Side-chain replacements in a nanobody against fumarase D

The target is fumarase D from Erwiniaceae, and the sequence shown may be one domain of the protein. The site is a helical surface bordered by loops, including the stretch near the target's N-terminus. The binder is a 116-residue nanobody with three binding loops, CDR1, CDR2 and CDR3.

Target sequence: MSTETDLPVSNEEEVCTIIGKAVVDLSVTGQPVNKATLAHKLLAMADQDNDEERILLYWIARKAINQPHRFAVATF

Starting nanobody: QLQLVESGGGLVQAGGSMRLSCAASGTILDYLVGWHRQAPGKQRELVAKILISVPSYDDSVKGRFTISRDNTKNTVYLQMNSLKVEDTAVYYCAAKEPLLKEWDYWGQGTQVTVSS

Modelled complex:
């Protein structure tokens, strides 16, 4: 059993970029920015991207928003 | 605890189509969901999986099988077209968190028999 975090830390820059894009997209369209709207926007972005390698990044991004306790504190 | 129940299996002629359903007892949006199959005397093999909206397939079924999900029903489907006799197996729905090594939740299995 690995002693590392539940989520990979090597992808944090890309995850932050994805979340940042979601925030910008919500702001530009006049929508509120909160956990619910971000989680929904990230799902829509994942659907549009439709990329097997990047789908894990969207999953991680949603977990960072909805279950932040699962990340290593040193990565944020 | 997440429970998975498969349905839709049965007997079908080669070249035919069949849709399997995997109904979950709760939300499965955050799970990697996969269809596995086990033919008699063979090891269980993953044939299709889906995370959020992105499917992935084993080479033996690409172009013939389609995995999809309906989040309003917490259900994952496997549409099987152009079925071959070698697709005969017990099909299992399974779920896990994407980064874990093991599939944690399994259905009971449904038999698919393809006759020539």
């Amino acid at each position: 059993m690995s002693t590392e975090t539940d989520l990979p830390v090597s992808n944090e820059e890309e995850v932050c970029t994805i979340i940042g894009k979601a925030v910008v997209d919500l702001s530009v369209t006049g929508q509120p920015v909160n956990k619910a709207t971000l989680a929904h926007k990230l799902l829509a972005m994942a659907d549009q991207d439709n990329d097997e390698e990047r789908i894990l990044l969207y999953w991680i991004a949603r977990k960072a928003i909805n279950q932040p306790h699962r990340f290593a504190v040193a990565t944020f | 605890q997440l429970q998975l129940v498969e349905s839709g299996g049965g007997l079908v002629q080669a070249g035919g189509s069949m849709r399997l359903s995997c109904a979950a007892s709760g939300t499965i949006l955050d799970y990697l969901v996969g269809w596995h199959r086990q033919a008699p005397g063979k090891q269980r093999e993953l044939v299709a999986k889906i995370l959020i909206s992105v499917p992935s397939y084993d080479d033996s079924v690409k172009g013939r099988f389609t995995i999809s999900r309906d989040n309003t029903k917490n259900t994952v489907y496997l549409q099987m077209n152009s079925l071959k006799v070698e697709d005969t197996a017990v099909y299992y729905c399974a779920a896990k968190e994407p980064l874990l090594k093991e599939w944690d939740y399994w259905g009971q299995g449904t038999q698919v028999t393809v006759s020539s």

Every structure and outcome here is computed by a structure prediction model, with no binding measurements behind it. Residues are numbered sequentially along each chain, not by an antibody scheme. All replacements are in the nanobody, and each mutant is compared with the parent sequence, meaning the best design so far.

1. What does V54R do in CDR2, where valine rests against target N50, D51, E52 and I55? Prediction: The replacement is harmless but brings no gain, so valine stays. Arginine keeps the I55 contact and hydrogen-bonds to the target backbone at A46 and D49. Losses elsewhere, including the salt bridge from binder D30 to target K63, may offset these bonds.

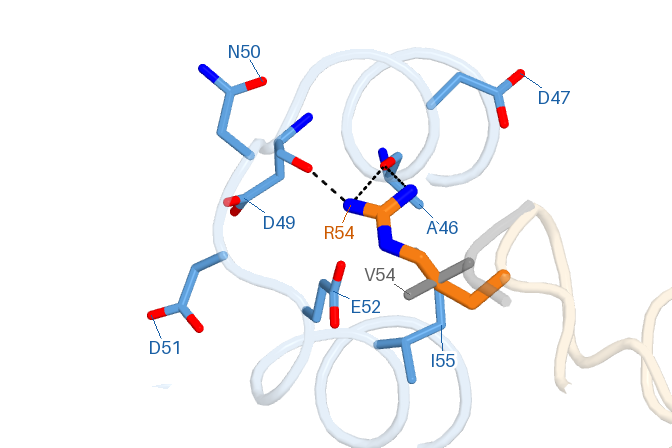
V54R near target A46, D49, N50 and I55, with the old side chain in gray, the new one in orange and target residues in blue. Throughout, dashed lines are the polar contacts of just the one model drawn; only those that persist from model to model count as bonds in the text.

2. Binder L51, in CDR2, touches target I55 and L56. What is the effect of L51G? Prediction: It is expected to hurt, and leucine is kept. The model cannot place this mutant reliably. Glycine has no side chain, so it probably leaves these hydrophobic helix residues uncovered, and it may also loosen the loop.

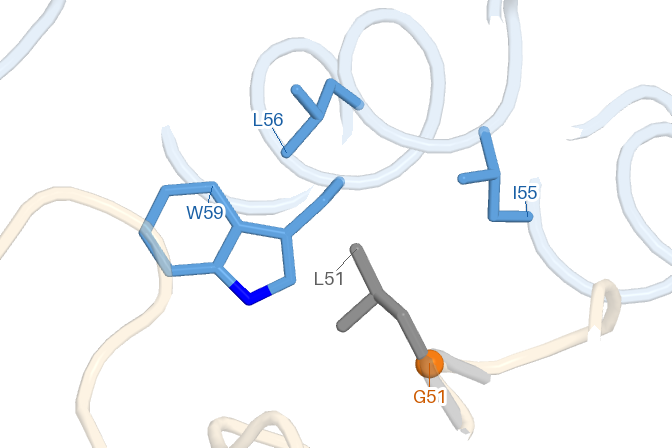
L51G laid onto the parent's pose, beside target I55, L56 and W59.

3. How does L51V fare together with P98A? The leucine meets target I55 and L56, while the CDR3 proline lies against target L56 and W59. Prediction: The pair is harmful and is set aside. No dependable binding geometry emerges. Both replacements trim nonpolar surface facing the same patch, but this mutant cannot separate their effects.

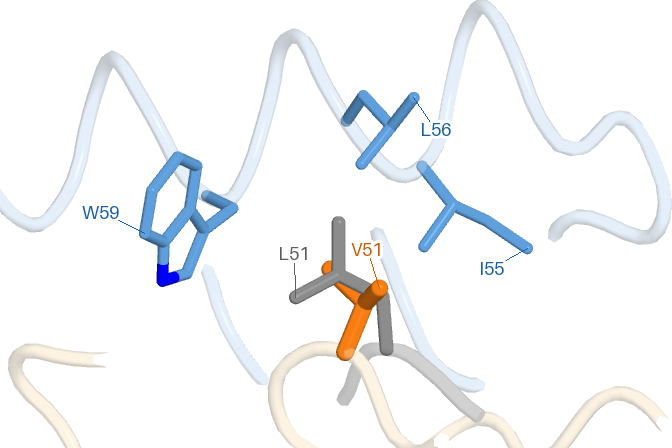
L51V with target I55, L56 and W59.

4. What happens with S53P and V54Q in CDR2? The serine hydrogen-bonds to target D47, and the valine contacts target N50, D51, E52 and I55. Prediction: Together they are expected to destabilize the complex, and neither is kept. The nanobody's placement becomes uncertain. Proline removes a hydroxyl and constrains the backbone, which could disturb the loop, though glutamine may contribute too.

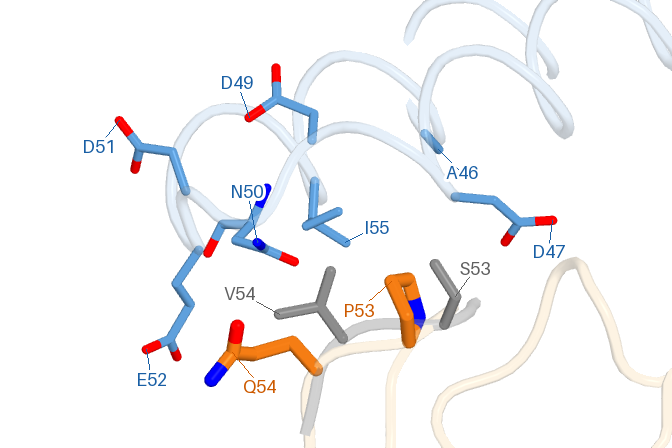
S53P and V54Q near target D47, N50, E52 and I55.

5. In CDR3, binder L99 sits among target L7, P8, L56 and W59. What follows from L99G? Prediction: This replacement is harmful, so the parent sequence stands. The modelled arrangement is too uncertain to assign contacts. Leucine spans the target's N-terminal loop and its helical surface, a space that glycine presumably leaves empty.

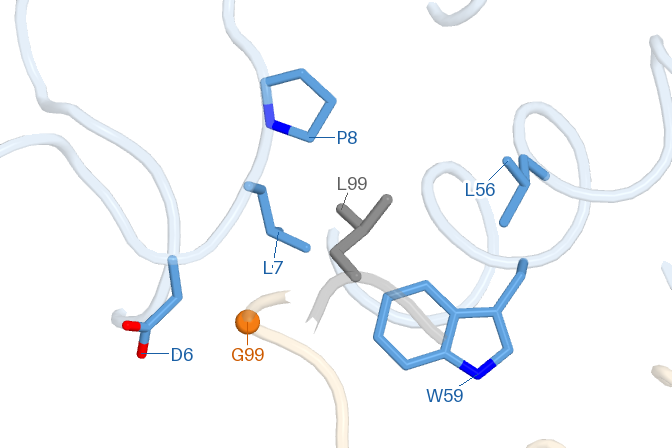
L99G laid onto the parent's pose, with target L7, P8, L56 and W59.

6. What does L51V do alone, at the position facing target I55 and L56? Prediction: It is expected to hurt even with binder P98 intact, and it is dropped. The model settles on no clear docking. Valine is hydrophobic but shorter than leucine and branched closer to the backbone, so this position appears to need reach as well as nonpolar character.

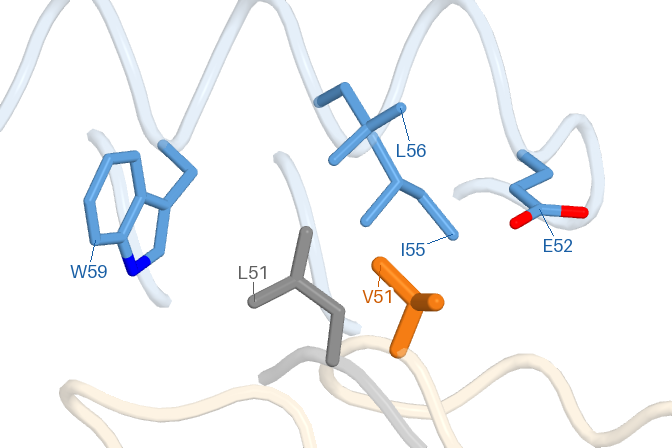
L51V beside target E52, I55, L56 and W59.

7. What comes of combining L51F with D104A? The leucine contacts target I55 and L56, whereas the CDR3 aspartate has no consistent partner on the target. Prediction: The combination is helpful and becomes the parent sequence. Phenylalanine keeps both contacts and reaches target W59, while alanine meets target T3. Binder S53 switches its hydrogen bond from target D47 to the backbone of D49. Either the larger ring or the removal of a charge near the target's N-terminus could explain the gain.

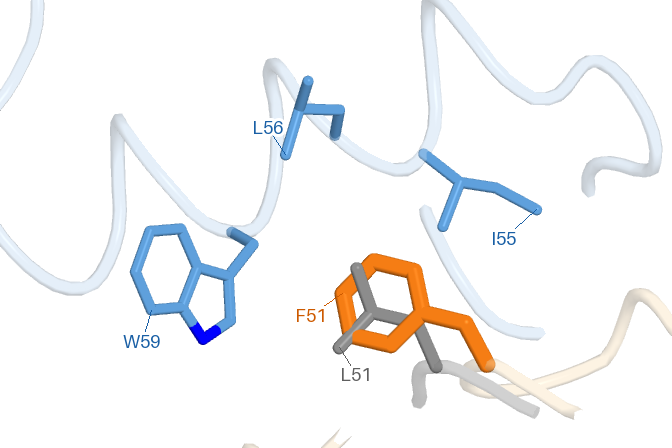
L51F with target I55, L56 and W59.

8. Binder F51 now touches target I55, L56 and W59. What if F51L restores leucine while binder A104 remains? Prediction: The reversal is harmless, and with nothing gained, phenylalanine stays. Leucine touches only target I55, but binder I52 picks up target W59 and binder L100 meets target T5. Since this mutant differs from the start only by D104A, that replacement probably supplies most of the preceding gain.

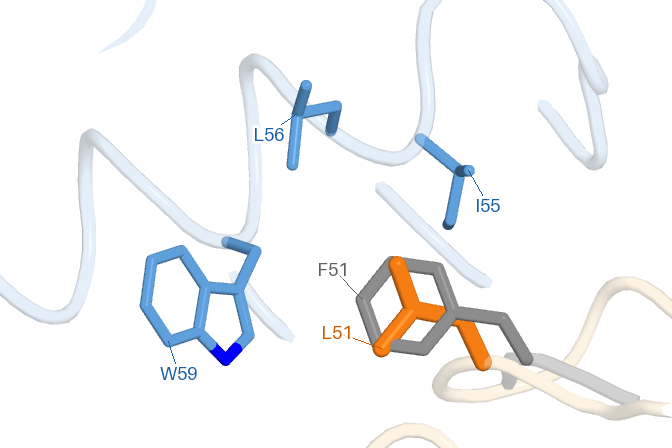
F51L with target I55, L56 and W59.

9. How does the complex respond to S53I, which replaces a serine hydrogen-bonded to the backbone of target D49? Prediction: It is expected to be strongly destabilized, and serine is retained. No trustworthy pose is found. Isoleucine has no side-chain group for hydrogen bonding, and its bulk probably fits poorly beside this polar target loop.

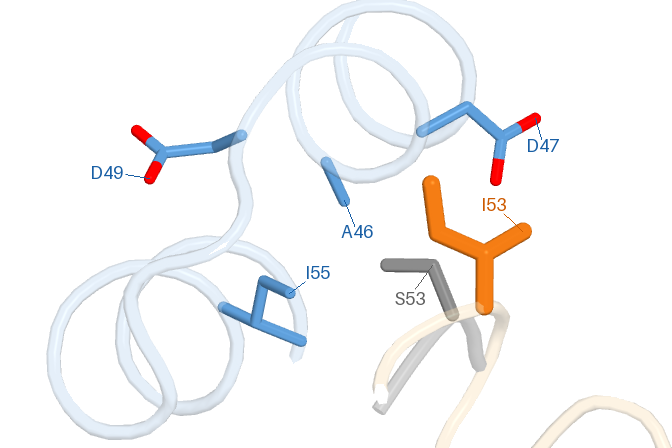
S53I near target A46, D47, D49 and I55.

10. What does V54R do in the current parent sequence, where valine touches target N50, E52 and I55? Prediction: It is again neutral and is not carried forward. Arginine contacts I55 and bonds to the target backbone at A46 and D49, while binder S53 shifts from target D49 to D47. The loop may simply be trading one set of interactions for another of similar value.

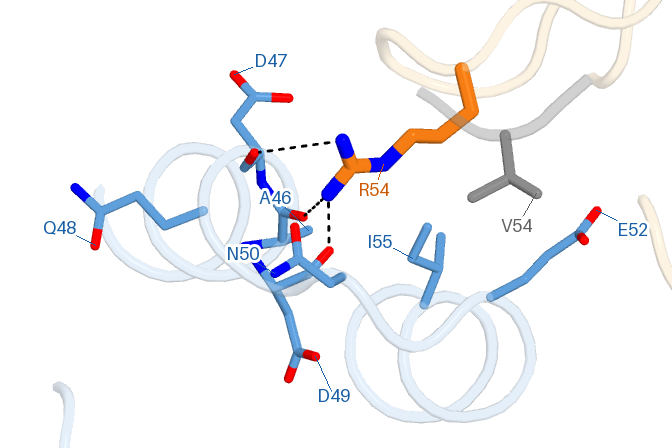
V54R among target A46, D47, D49, N50 and I55.

11. Binder I52, in CDR2, lies against target A46 and I55. How does I52F compare? Prediction: It is expected to stabilize the complex and joins the parent sequence. The ring keeps both contacts and extends to target L43 and W59, while binder S53 now bonds to the backbone of target D47. A broad aromatic side chain seems to cover this hydrophobic surface more fully than isoleucine does.

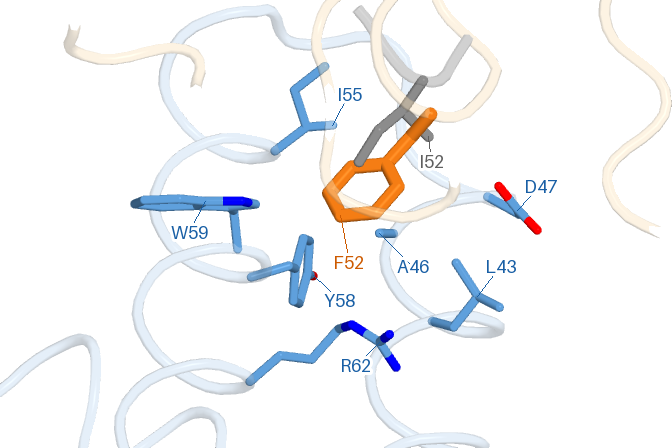
I52F with target L43, A46, I55 and W59.

12. What is the result of S53T with L99Q? The serine bonds to the backbone of target D47, and the leucine nestles against target P8, L56 and W59. Prediction: The pair is very harmful and is discarded. The nanobody shifts position. Threonine touches D47 without the hydrogen bond, and glutamine contacts target M1 and W59 but leaves P8 and L56. The lost bond, a polar amide in a hydrophobic spot, or both could be responsible.

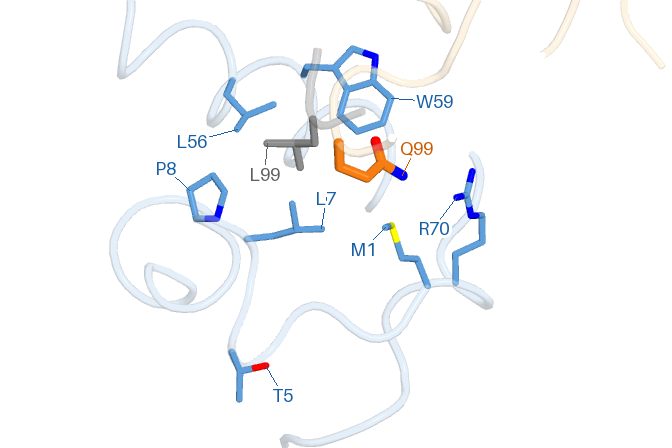
L99Q near target M1, P8, L56 and W59.

13. Binder E97, in CDR3, forms a salt bridge with target R70 and touches target W59 and E4, the latter also negatively charged. What does E97H do? Prediction: It is expected to hurt badly, so glutamate stays. The model loses confidence in the binding geometry. Histidine is mostly uncharged, and losing the salt bridge probably costs more than easing the repulsion returns.

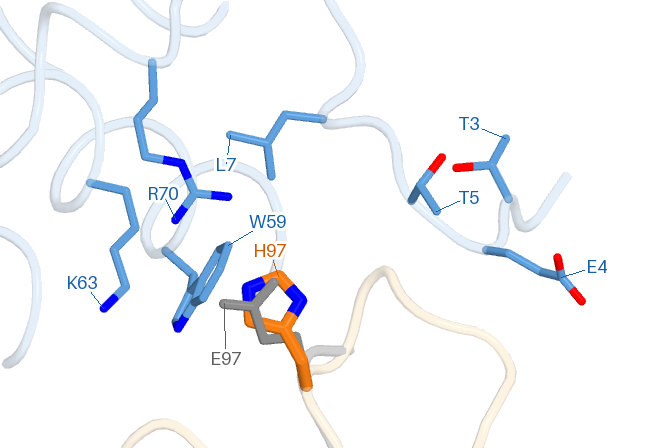
E97H with target E4, W59 and R70.

14. And E97R, which reverses the charge of that glutamate between target E4 and R70? Prediction: This too is very harmful, leaving the parent sequence unchanged. No reliable contacts can be read. Arginine could in principle pair with E4, but it would put a positive charge near R70. Both replacements here suggest that pairing with R70 matters more.

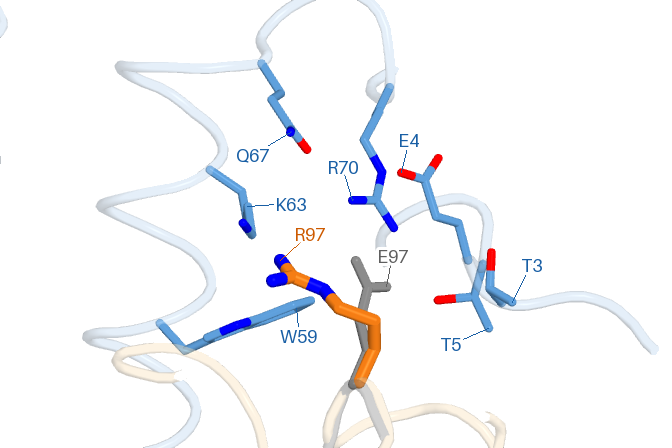
E97R laid onto the parent's pose, near target E4, W59, K63 and R70.

15. Binder V54 now rests on target N50 and I55. What happens with V54H? Prediction: It is expected to help and is carried forward. Histidine hydrogen-bonds to the target backbone at A46 and D49 and lies against D47 and I55. Binder S53 gains further bonding to target D47, and binder F52 reaches target R62. Arginine makes the same backbone bonds without benefit in earlier parents, so the advantage may come from the compact ring's fit or from having F52 nearby.

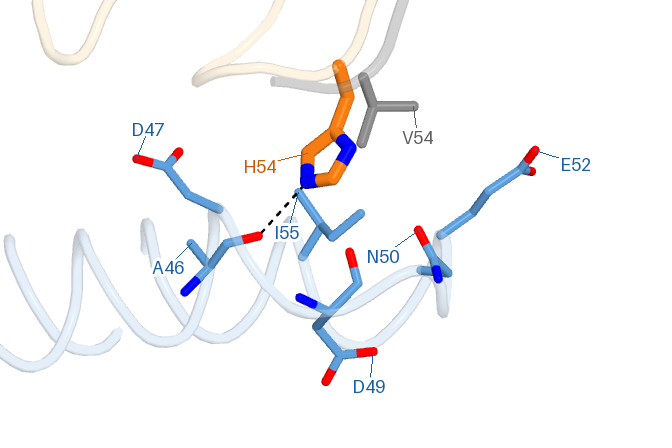
V54H beside target A46, D47, D49 and I55.

16. How do F52L and L99I fare together? The phenylalanine covers target L43, A46, I55, W59 and R62, and the leucine meets target P8, L56 and W59. Prediction: They are expected to destabilize the complex greatly, and neither is adopted. The new leucine retains only L43 and A46, and the isoleucine only W59. Both remain hydrophobic, so size and shape probably matter, although each one's share of the loss is unknown.

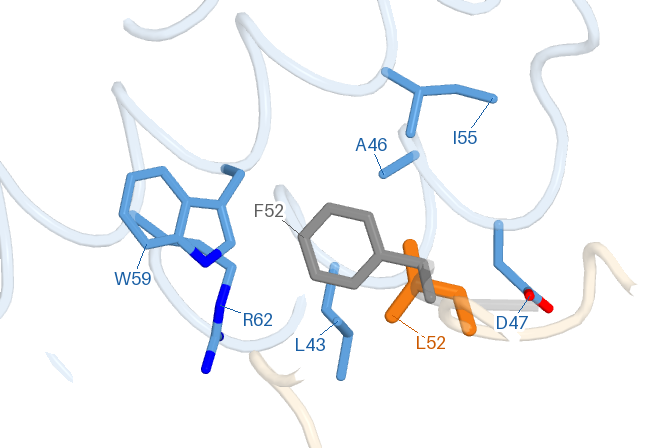
F52L with target L43, A46, I55, W59 and R62.

17. In CDR1, binder L29 touches target L43. What is the effect of L29I? Prediction: The replacement is helpful and enters the parent sequence. Isoleucine touches the same target residue and nothing is gained or lost elsewhere, so the contacts do not explain the improvement.

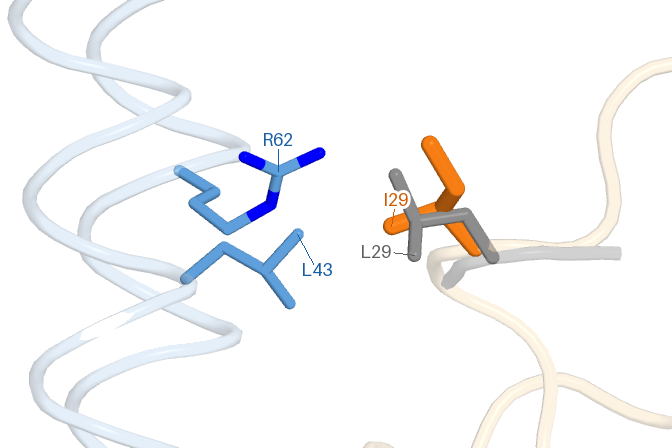
L29I beside target L43 and R62.

18. What about D30S with Y105S? The CDR1 aspartate forms salt bridges with target R62 and K63 and a backbone hydrogen bond to target W59, while the CDR3 tyrosine leans on target T3. Prediction: The pair is expected to hurt severely and is rejected. The nanobody has no well-defined placement. Serine can supply neither the charge nor the aromatic surface, and either loss could be the cause.

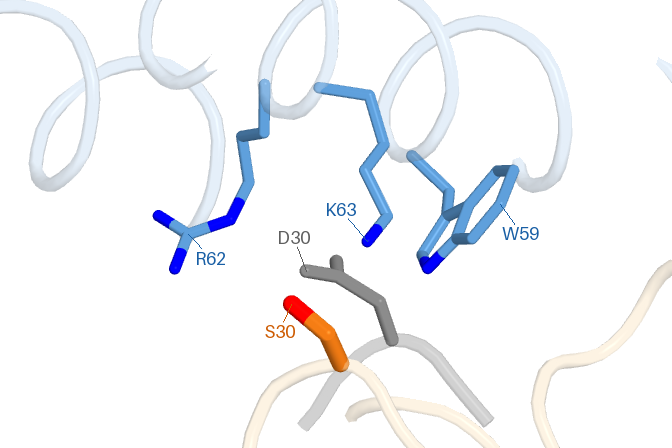
D30S with target W59, R62 and K63.

The best design overall carries L29I, L51F, I52F, V54H and D104A. It is predicted to be far better than the start, and its interface is modelled with confidence.

Final nanobody: QLQLVESGGGLVQAGGSMRLSCAASGTIIDYLVGWHRQAPGKQRELVAKIFFSHPSYDDSVKGRFTISRDNTKNTVYLQMNSLKVEDTAVYYCAAKEPLLKEWAYWGQGTQVTVSS

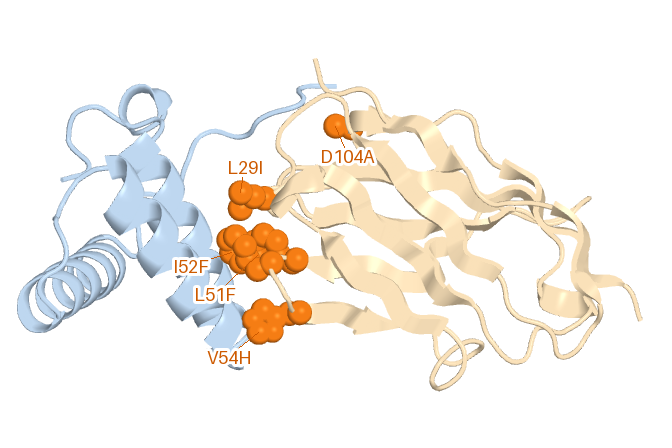
The whole final complex, with the target in pale blue, the binder in pale orange and the side chains that differ from the start as orange spheres.

What does this target want from a binder? The predictions favor broad hydrophobic coverage of the helical patch formed by target L43, A46, I55, L56 and W59. On the binder, that means phenylalanine at 52, leucine or phenylalanine at 51, isoleucine at 29 and leucine at 99, next to P98.

Around that core, they favor matched polar groups. Binder E97 pairs with target R70, and binder D30 with target R62 and K63, although D30 is never replaced alone. Serine at binder position 53 and histidine at 54 hydrogen-bond to target A46, D47 and D49. Near target T3, alanine appears preferable to aspartate at binder position 104.

The predictions disfavor shortening binder residue 51, glycine at 99, isoleucine at 53, and histidine or arginine at 97. Leucine at 52, proline or threonine at 53, and glutamine or isoleucine at 99 also call for caution, though the evidence against them comes only from paired replacements.